# Fitting a Nanobody to the Bleomycin Resistance Protein

The site on the bleomycin resistance protein posed a problem of mixed chemistry. Its strands and loops set aromatic rings among charged side chains, so a binder had to cover nonpolar surface without leaving charges cut off from both water and a partner. The structures described here were computed rather than measured, and every verdict on binding was a prediction drawn from a model of the interface.

Target sequence: MNLGSITPILRSFNEAQTREFYVDFLGFKVDWEHRFEPGMPLYLQVSRDGCVLHLTEHFGDCSPGGAVRIATDGLDEYHAQLTAKQYKHARPGIEAMPWGSREMSIKDPSGNRLTFVSTEDDA

Starting nanobody (VHH) sequence: QVQLQESGGGLVQAGGSLRLSCAASGRISDDFLFGWYRQAPGKEREFVATILLERLTYYADSVKGRFTISRDNAKNTVYLQMNSLKPEDTAVYYCAAVDLLGRTISYVEEEQMDYWGQGTQVTVSS

In silico complex, binder last:
Amino acid sequence: MNLGSITPILRSFNEAQTREFYVDFLGFKVDWEHRFEPGMPLYLQVSRDGCVLHLTEHFGDCSPGGAVRIATDGLDEYHAQLTAKQYKHARPGIEAMPWGSREMSIKDPSGNRLTFVSTEDDA
Amino acid sequence: QVQLQESGGGLVQAGGSLRLSCAASGRISDDFLFGWYRQAPGKEREFVATILLERLTYYADSVKGRFTISRDNAKNTVYLQMNSLKPEDTAVYYCAAVDLLGRTISYVEEEQMDYWGQGTQVTVSS
Repeated sequence: MNLGSITPILRSFNEAQTREFYVDFLGFKVDWEHRFEPGMPLYLQVSRDGCVLHLTEHFGDCSPGGAVRIATDGLDEYHAQLTAKQYKHARPGIEAMPWGSREMSIKDPSGNRLTFVSTEDDA
Repeated sequence: QVQLQESGGGLVQAGGSLRLSCAASGRISDDFLFGWYRQAPGKEREFVATILLERLTYYADSVKGRFTISRDNAKNTVYLQMNSLKPEDTAVYYCAAVDLLGRTISYVEEEQMDYWGQGTQVTVSS
């Protein structure tokens, strides 16, 4: 018996801002989206590489203020890609932490925190 | 590629309960939306309930509070627990499914369901 990958569920309060942040800025793709009827809350699956996230407008799916840590190979390359986009709402940097990790932390427009953690130990 | 088989129908007295099962086989994923529909004699098939991700559920007003849809991903089986049955619930009940992956349309109607079971008869006597 093995536990598999996780799919974090994060709260979304604004569809347009969520798509701009995750798709246009972070480079995730939309795998699928769902509403039960027009005007009802959106449920969205986005992914990039092996990272899969759910973003929900449904009340009760999760608490606001979520946080995820995402193991990231090639963090310097990713940071350079994000910087080149000149996203006006966030300019995250890479920080060397006292415990030895290198991390890039960003808040999304709905108050979730994403921390991209380098898998490269001596960066 | 995906096959659906309903079971659990039968004859029940008004006020009684039944549990329908829909066994799904083939290549099933978490991206599948499942639903139950029903068709009474002489009427068009109508929506009953849908489920996505084991917990995102939606019900027709006529069954809300009485019916519960659930999904067991380990068994690839969708259930419809029907309580407080009424004679107007008499119908053939169909399980349906659609793979949401790659779709850009966020609302799925009956006509967009790709897979259907053969149906199971539920008869509620007065």

Residues were numbered sequentially along each chain, not by an antibody scheme. All three binding loops of the starting nanobody reached the target. CDR1 lay against target Trp32 and His34, CDR2 extended from those rings to target Phe36, Tyr43 and Asp61, and CDR3 followed the target from Asp31 to Pro38. Each candidate was made from the best design so far, the incumbent, and compared with it. All swaps were in the binder.

## Candidate 1

The paired swaps p.Ile105Ser and p.Glu109Arg, both in CDR3, ranked higher than the start. Binder position 105 only grazed target Glu33 before and after, and neither residue at 109 held a steady contact. Elsewhere, binder Thr50 gained packing against target Phe36. The local contacts did not explain the gain, and neither swap could be credited alone. Both were carried forward.

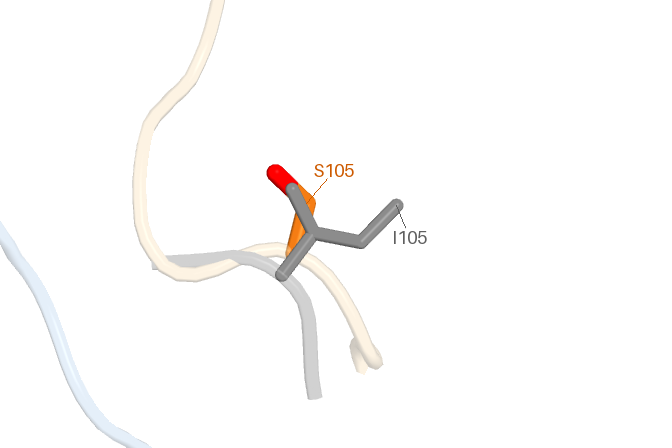
The p.Ile105Ser swap, with no target residue near enough to draw; close-ups show the old side chain in gray, the new in orange and target residues in blue. These views use one predicted model apiece and draw its polar contacts as dashes; the text goes by what most predictions agree on, which may be fewer bonds.

## Candidate 2

With p.Tyr107Gln in CDR3, computed binding went down. Glutamine still rested on target Pro38, as tyrosine had, but neighboring binder Ser106 lost its packing with target Glu33 and its backbone hydrogen bond to target Arg35. Binder Thr50 also left target Phe36. A polar amide may have been a poorer partner for the proline ring, unsettling the adjacent backbone.

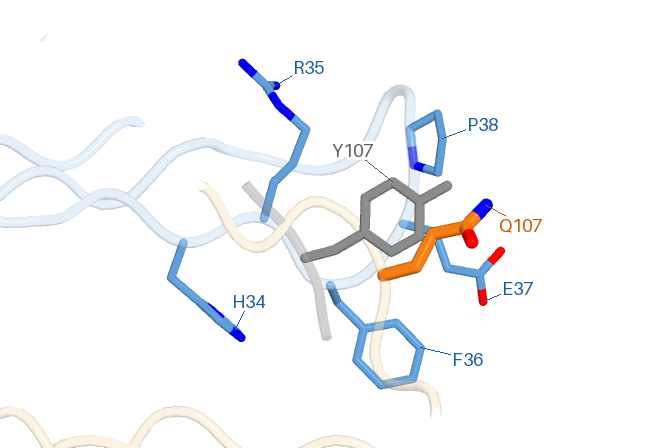
The p.Tyr107Gln swap beside target His34, Arg35, Phe36, Glu37 and Pro38.

## Candidate 3

The CDR2 swap p.Leu56Phe ranked far lower. Leucine had nestled among target Phe36, Tyr43 and His58, whereas the variant could not be placed reliably on the target. Since both side chains are hydrophobic, shape was the likelier problem: a larger, rigid ring may not fit where a branched aliphatic group does.

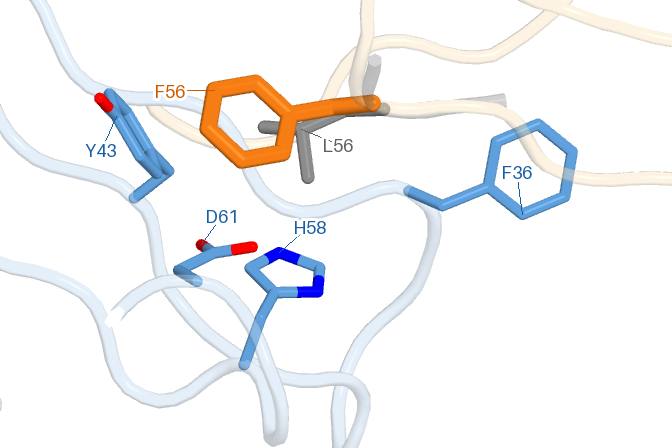
The p.Leu56Phe swap among target Phe36, Tyr43, His58 and Asp61.

## Candidate 4

Combining p.Leu56Phe with p.Leu100Asp made the modelled interaction much weaker. In the incumbent, Leu56 occupied its aromatic cluster and CDR3 Leu100 covered target Trp32 and His34. The variant gave no dependable arrangement. A carboxylate seemed ill suited to covering those rings, but the phenylalanine had been very damaging alone, so the aspartate's share was unknown.

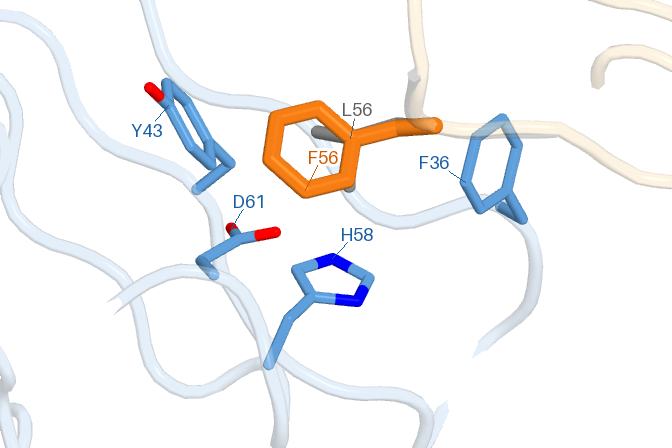
The p.Leu56Phe swap, overlaid on the earlier design's pose, with target Phe36, Tyr43, His58 and Asp61.

## Candidate 5

On its own, p.Leu100Glu was predicted to be very harmful. It removed the leucine that lay across target Trp32 and His34, and the position of the binder became uncertain. Burying a charge requires stripping away its water, a cost that these rings probably could not repay.

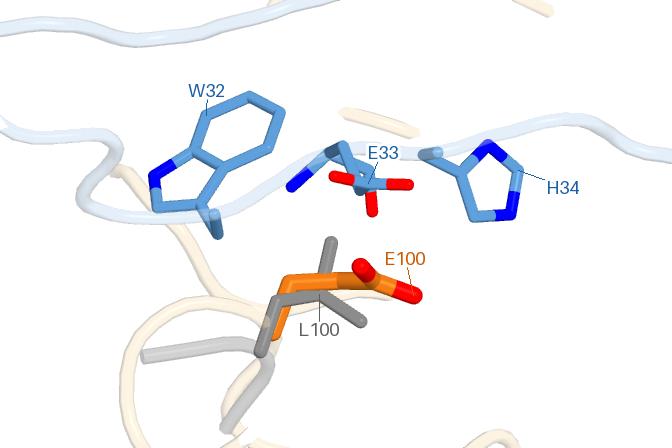
The p.Leu100Glu swap, overlaid on the earlier design's pose, with target Trp32, Glu33 and His34.

## Candidate 6

Computed binding fell with p.Asp31Val in CDR1. Aspartate had both touched target Trp32 and hydrogen-bonded to it, while valine kept only the packing. Farther away, binder Thr50 parted from target Phe36, binder Leu101 parted from target Asp31, and binder Tyr58 lost its hydrogen bond to target Glu37. These scattered losses suggested that the branched, nonpolar side chain shifted how the nanobody sat.

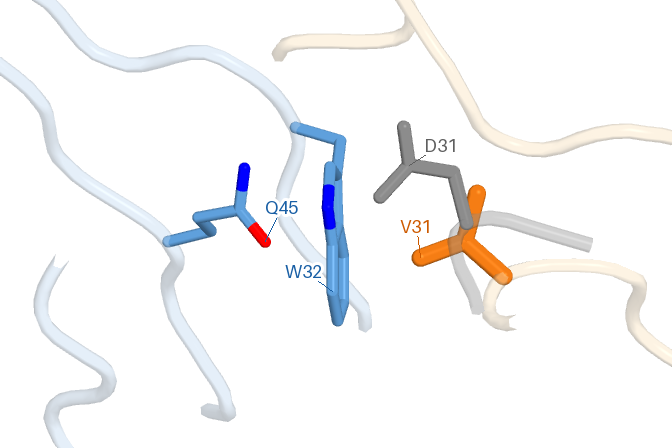
The binder's p.Asp31Val swap near target Trp32 and Gln45.

## Candidate 7

A candidate carrying p.Leu56Phe and p.Ser105Tyr ranked far below the incumbent. Binder Ser105 had only brushed target Glu33, while binder Leu56 had been well packed among aromatic rings. No trustworthy complex emerged after the swaps. Whatever the tyrosine did, it did not make up for phenylalanine at position 56.

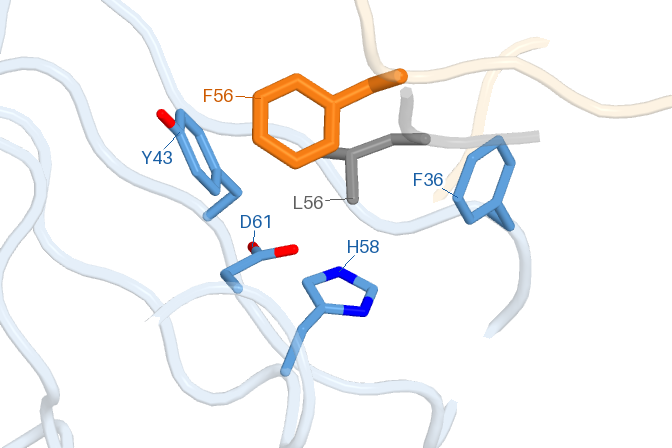
The p.Leu56Phe swap with target Phe36, Tyr43, His58 and Asp61.

## Candidate 8

The modelled interaction weakened when p.Arg55His and p.Tyr58His were made together in CDR2. Binder Arg55 had formed a hydrogen bond to target Tyr43 and a salt bridge to target Asp61. Binder Tyr58 had lain against target Phe36, Glu37 and Met40, also hydrogen-bonding to the glutamate. Histidine has less reach than either original residue, but the variant's placement was too uncertain to show what was lost, and the effects could not be separated.

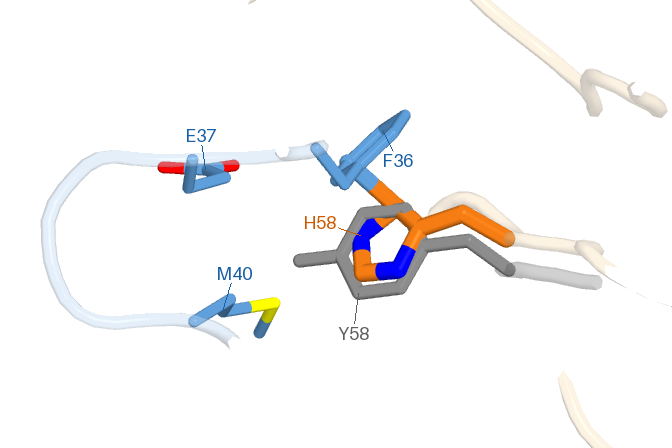
The binder's p.Tyr58His swap beside target Phe36, Glu37 and Met40.

## Candidate 9

Together, p.Asp31Val and p.Thr57Trp were predicted to be harmful. The first removed the binder's hydrogen-bonding partner for target Trp32. The second put a bulky ring in CDR2, where threonine had scarcely reached target Phe36. The model settled on no convincing pose, and because valine had already lowered the ranking alone, little could be inferred about the tryptophan.

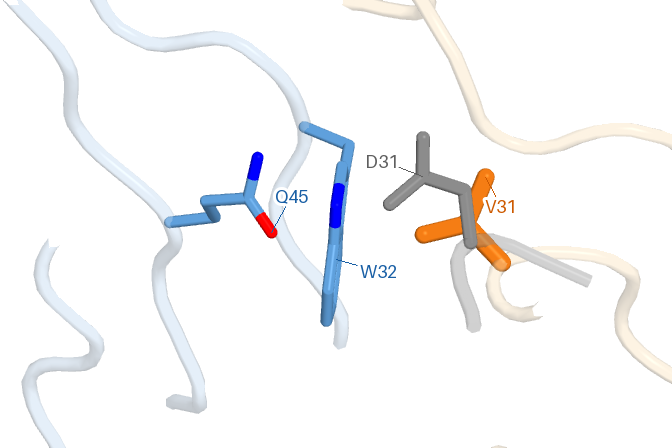
The binder's p.Asp31Val swap with target Trp32 and Gln45.

## Candidate 10

The swap p.Ser105Gly left computed binding about the same. Glycine, like serine and isoleucine before it, made only glancing contact with target Glu33. The serine side chain therefore appeared to contribute little to the interface. With nothing gained, the incumbent kept Ser105.

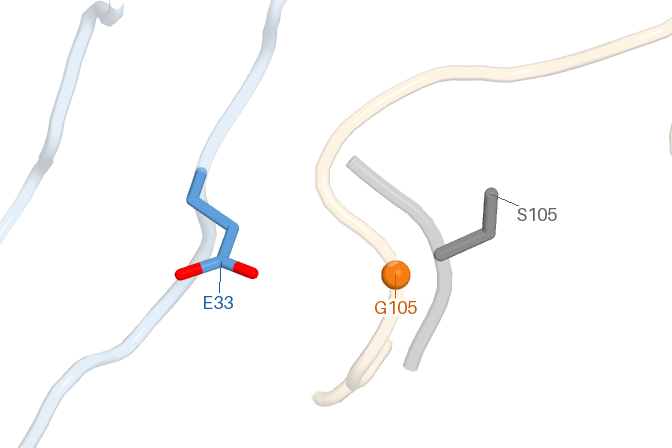
The p.Ser105Gly swap near target Glu33.

## Candidate 11

Computed binding dropped sharply with p.Leu33Thr in CDR1. Leucine had pressed against target His34, and the threonine variant had no well-defined position on the target. Threonine is shorter, more polar and branched nearer the backbone, so it probably could not cover the histidine ring in the same way.

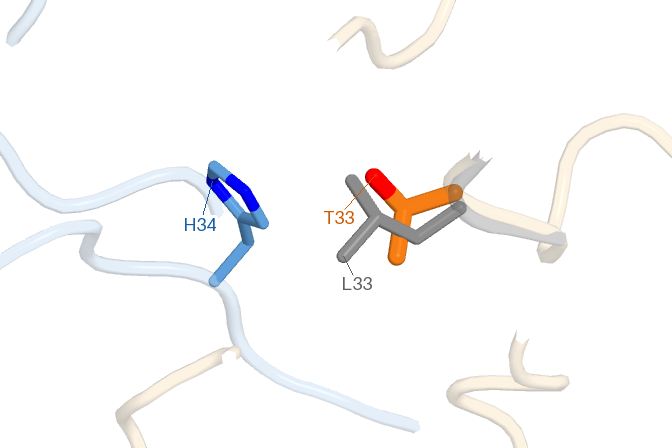
The p.Leu33Thr swap beside target His34.

## Candidate 12

The CDR1 swap p.Asp31Ser ranked far higher and was carried forward. Serine stayed against target Trp32 but lacked the aspartate's hydrogen bond. Binder Leu53 also lost contact with target His54, and binder Tyr58 lost its hydrogen bond to target Glu37, so the contacts did not explain the gain.

One possibility was that removing a negative charge eased the approach to an acidic stretch of the target. Valine had also removed that charge and ranked lower, however, so serine's small size and polarity presumably mattered too.

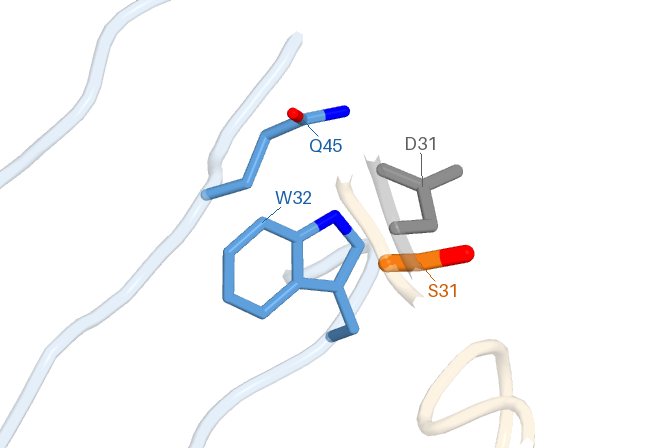
The binder's p.Asp31Ser swap near target Trp32 and Gln45.

## Candidate 13

With p.Leu33Gln and p.Leu56Thr, the modelled interaction became much weaker. Binder Leu33 had covered target His34, and binder Leu56 had met target Phe36, Tyr43 and His58. With polar residues at both positions, no reliable complex was predicted. Loss of hydrophobic packing was a plausible cause, though it could not be assigned to either swap.

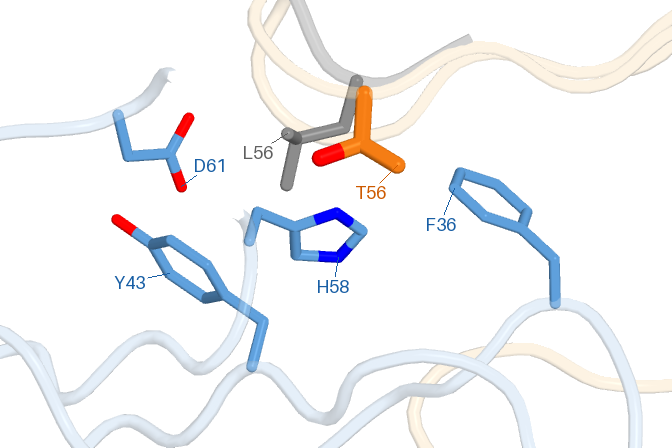
The p.Leu56Thr swap, overlaid on the earlier design's pose, with target Phe36, Tyr43, His58 and Asp61.

## Candidate 14

The swap p.Ser31Trp sent computed binding far down. Serine had fitted against target Trp32, whereas the tryptophan variant could not be positioned with confidence. Two indole rings can pack well, but only given room. Together with the valine and serine results, this suggested that binder position 31 had little to spare.

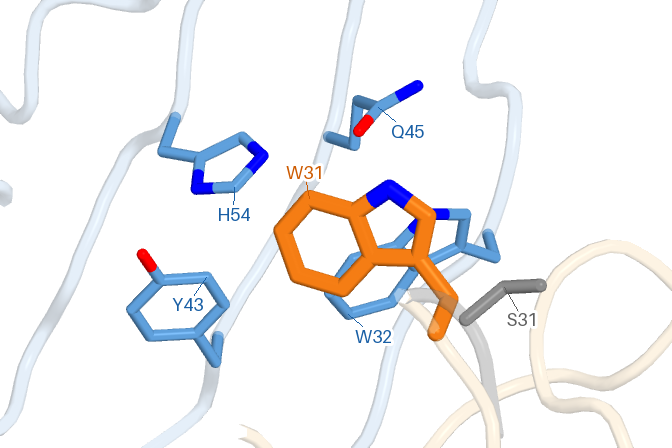
The p.Ser31Trp swap, overlaid on the earlier design's pose, with target Trp32, Tyr43, Gln45 and His54.

## Candidate 15

Made alone, p.Arg55His was predicted to be harmless, ranking about level with the incumbent. Arginine's salt bridge to target Asp61 and hydrogen bond to target Tyr43 gave way to a hydrogen bond from histidine to Asp61, which apparently sufficed. This cast suspicion on p.Tyr58His in candidate 8, although that pair had been made on an earlier incumbent. Arg55 was retained.

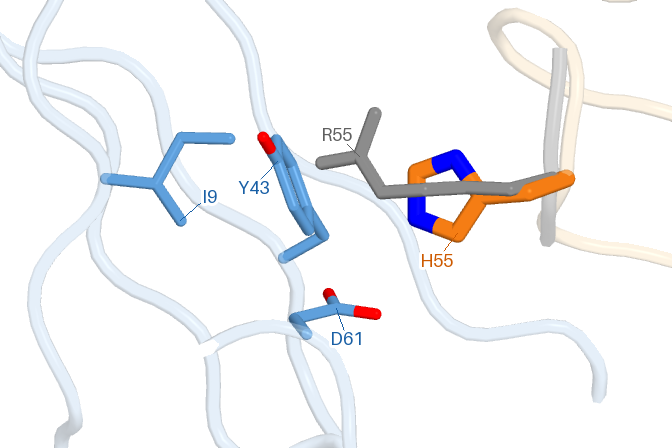
The p.Arg55His swap among target Ile9, Tyr43 and Asp61.

## Candidate 16

The candidate bearing p.Leu100Tyr ranked far lower. Leucine had spanned target Trp32 and His34, but tyrosine met only His34, and binder Leu33 lost its own contact with that histidine. Target Phe36 changed partners, leaving binder Thr50 and Leu56 for binder Phe47 and Val108, with a backbone hydrogen bond to the latter. The larger ring seemed to have pushed the interface into another arrangement, whose new contacts did not compensate for the old.

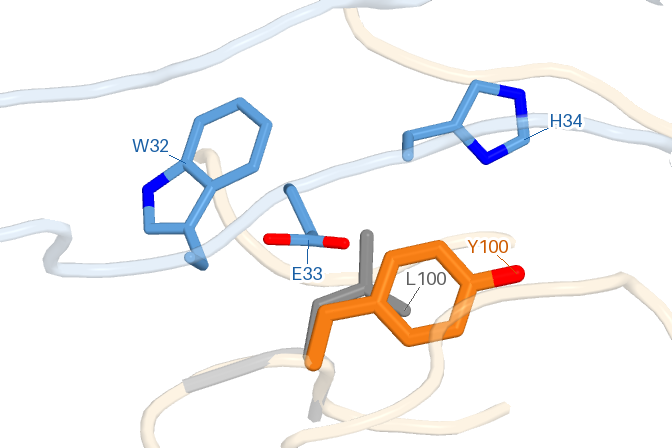
The p.Leu100Tyr swap beside target Trp32, Glu33 and His34.

## Candidate 17

The modelled interaction grew stronger with p.Tyr107Val, which joined the incumbent. Tyrosine had been lying against target Arg35 and Pro38, and valine kept those contacts while also reaching target Glu37. Even charged residues offer nonpolar surface along their carbon stems. A compact hydrophobic group may have suited those stems and the proline, consistent with the lower ranking of polar glutamine here.

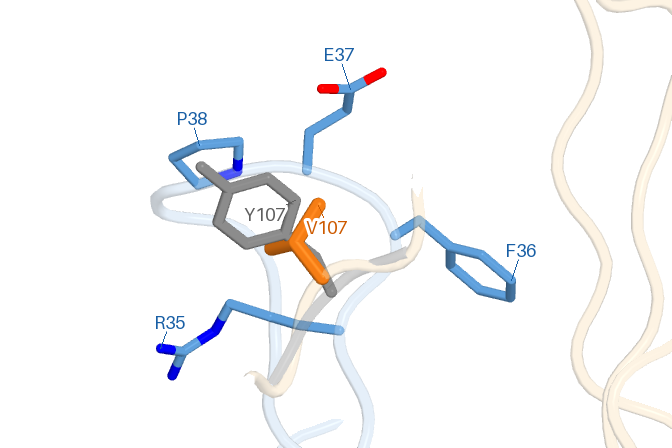
The p.Tyr107Val swap beside target Arg35, Phe36, Glu37 and Pro38.

## Candidate 18

The combination of p.Tyr58Val and p.Thr104Tyr was predicted to be very harmful. At binder position 58, valine kept target Phe36 but no longer reached target Glu37 or Met40. In CDR3, Thr104 had skimmed target Glu33, and its replacement found no steady partner. Target Phe36 again exchanged binder Thr50 and Leu56 for Phe47, and a salt bridge that binder Arg109 had by then formed with target Glu37 disappeared. The contacts pointed toward the shortened side chain at 58, but neither swap was tested alone.

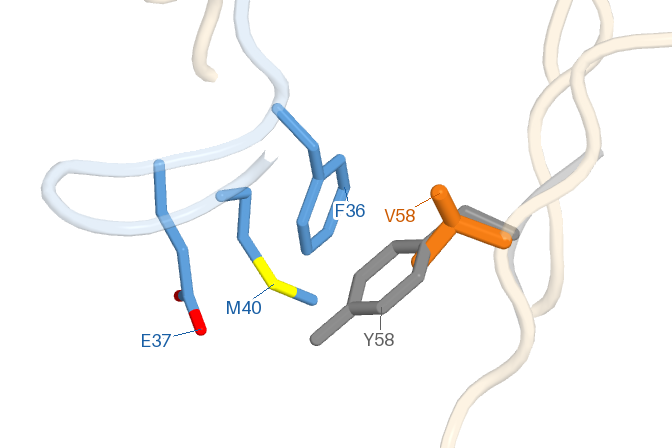
The p.Tyr58Val swap beside target Phe36, Glu37 and Met40.

## What the target asked of a binder

Candidate 17 was the best design overall. It carried p.Asp31Ser, p.Ile105Ser, p.Tyr107Val and p.Glu109Arg, ranked far higher than the start, and had a confidently predicted interface.

Final sequence: QVQLQESGGGLVQAGGSLRLSCAASGRISDSFLFGWYRQAPGKEREFVATILLERLTYYADSVKGRFTISRDNAKNTVYLQMNSLKPEDTAVYYCAAVDLLGRTSSVVREEQMDYWGQGTQVTVSS

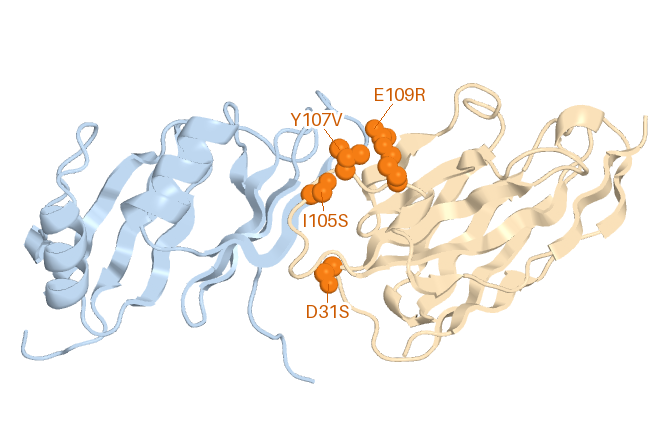
The whole final complex, with the target in pale blue, the binder in pale orange and the side chains that differ from the start as orange spheres.

The predictions favored leucines against the target's rings: binder Leu33 on target His34, binder Leu100 across target Trp32 and His34, and binder Leu56 among target Phe36, Tyr43 and His58. Binder Thr50, Leu52, Leu53 and Leu101 added packing, while binder Gly102 and Ser106 made backbone hydrogen bonds to target Asp31 and Arg35, respectively. These supporting positions were never varied.

Around that core, the models preferred a small, uncharged polar residue at binder position 31 and a compact nonpolar one at 107. Tyrosine at 58 appeared worth keeping for its reach across the target loop, although it was changed only in pairs. Position 55 accepted arginine or histidine as a partner for target Asp61, and 105 accepted serine or glycine. Binder Arg109 complemented target Glu37, but its contribution was never isolated.

The predictions argued against threonine at binder position 33, glutamine at 107, a negative charge at 100 and larger nonpolar groups at 31. They also disfavored the aromatic replacements tried at 56 and 100, where leucine was the better modelled partner for the target's own rings.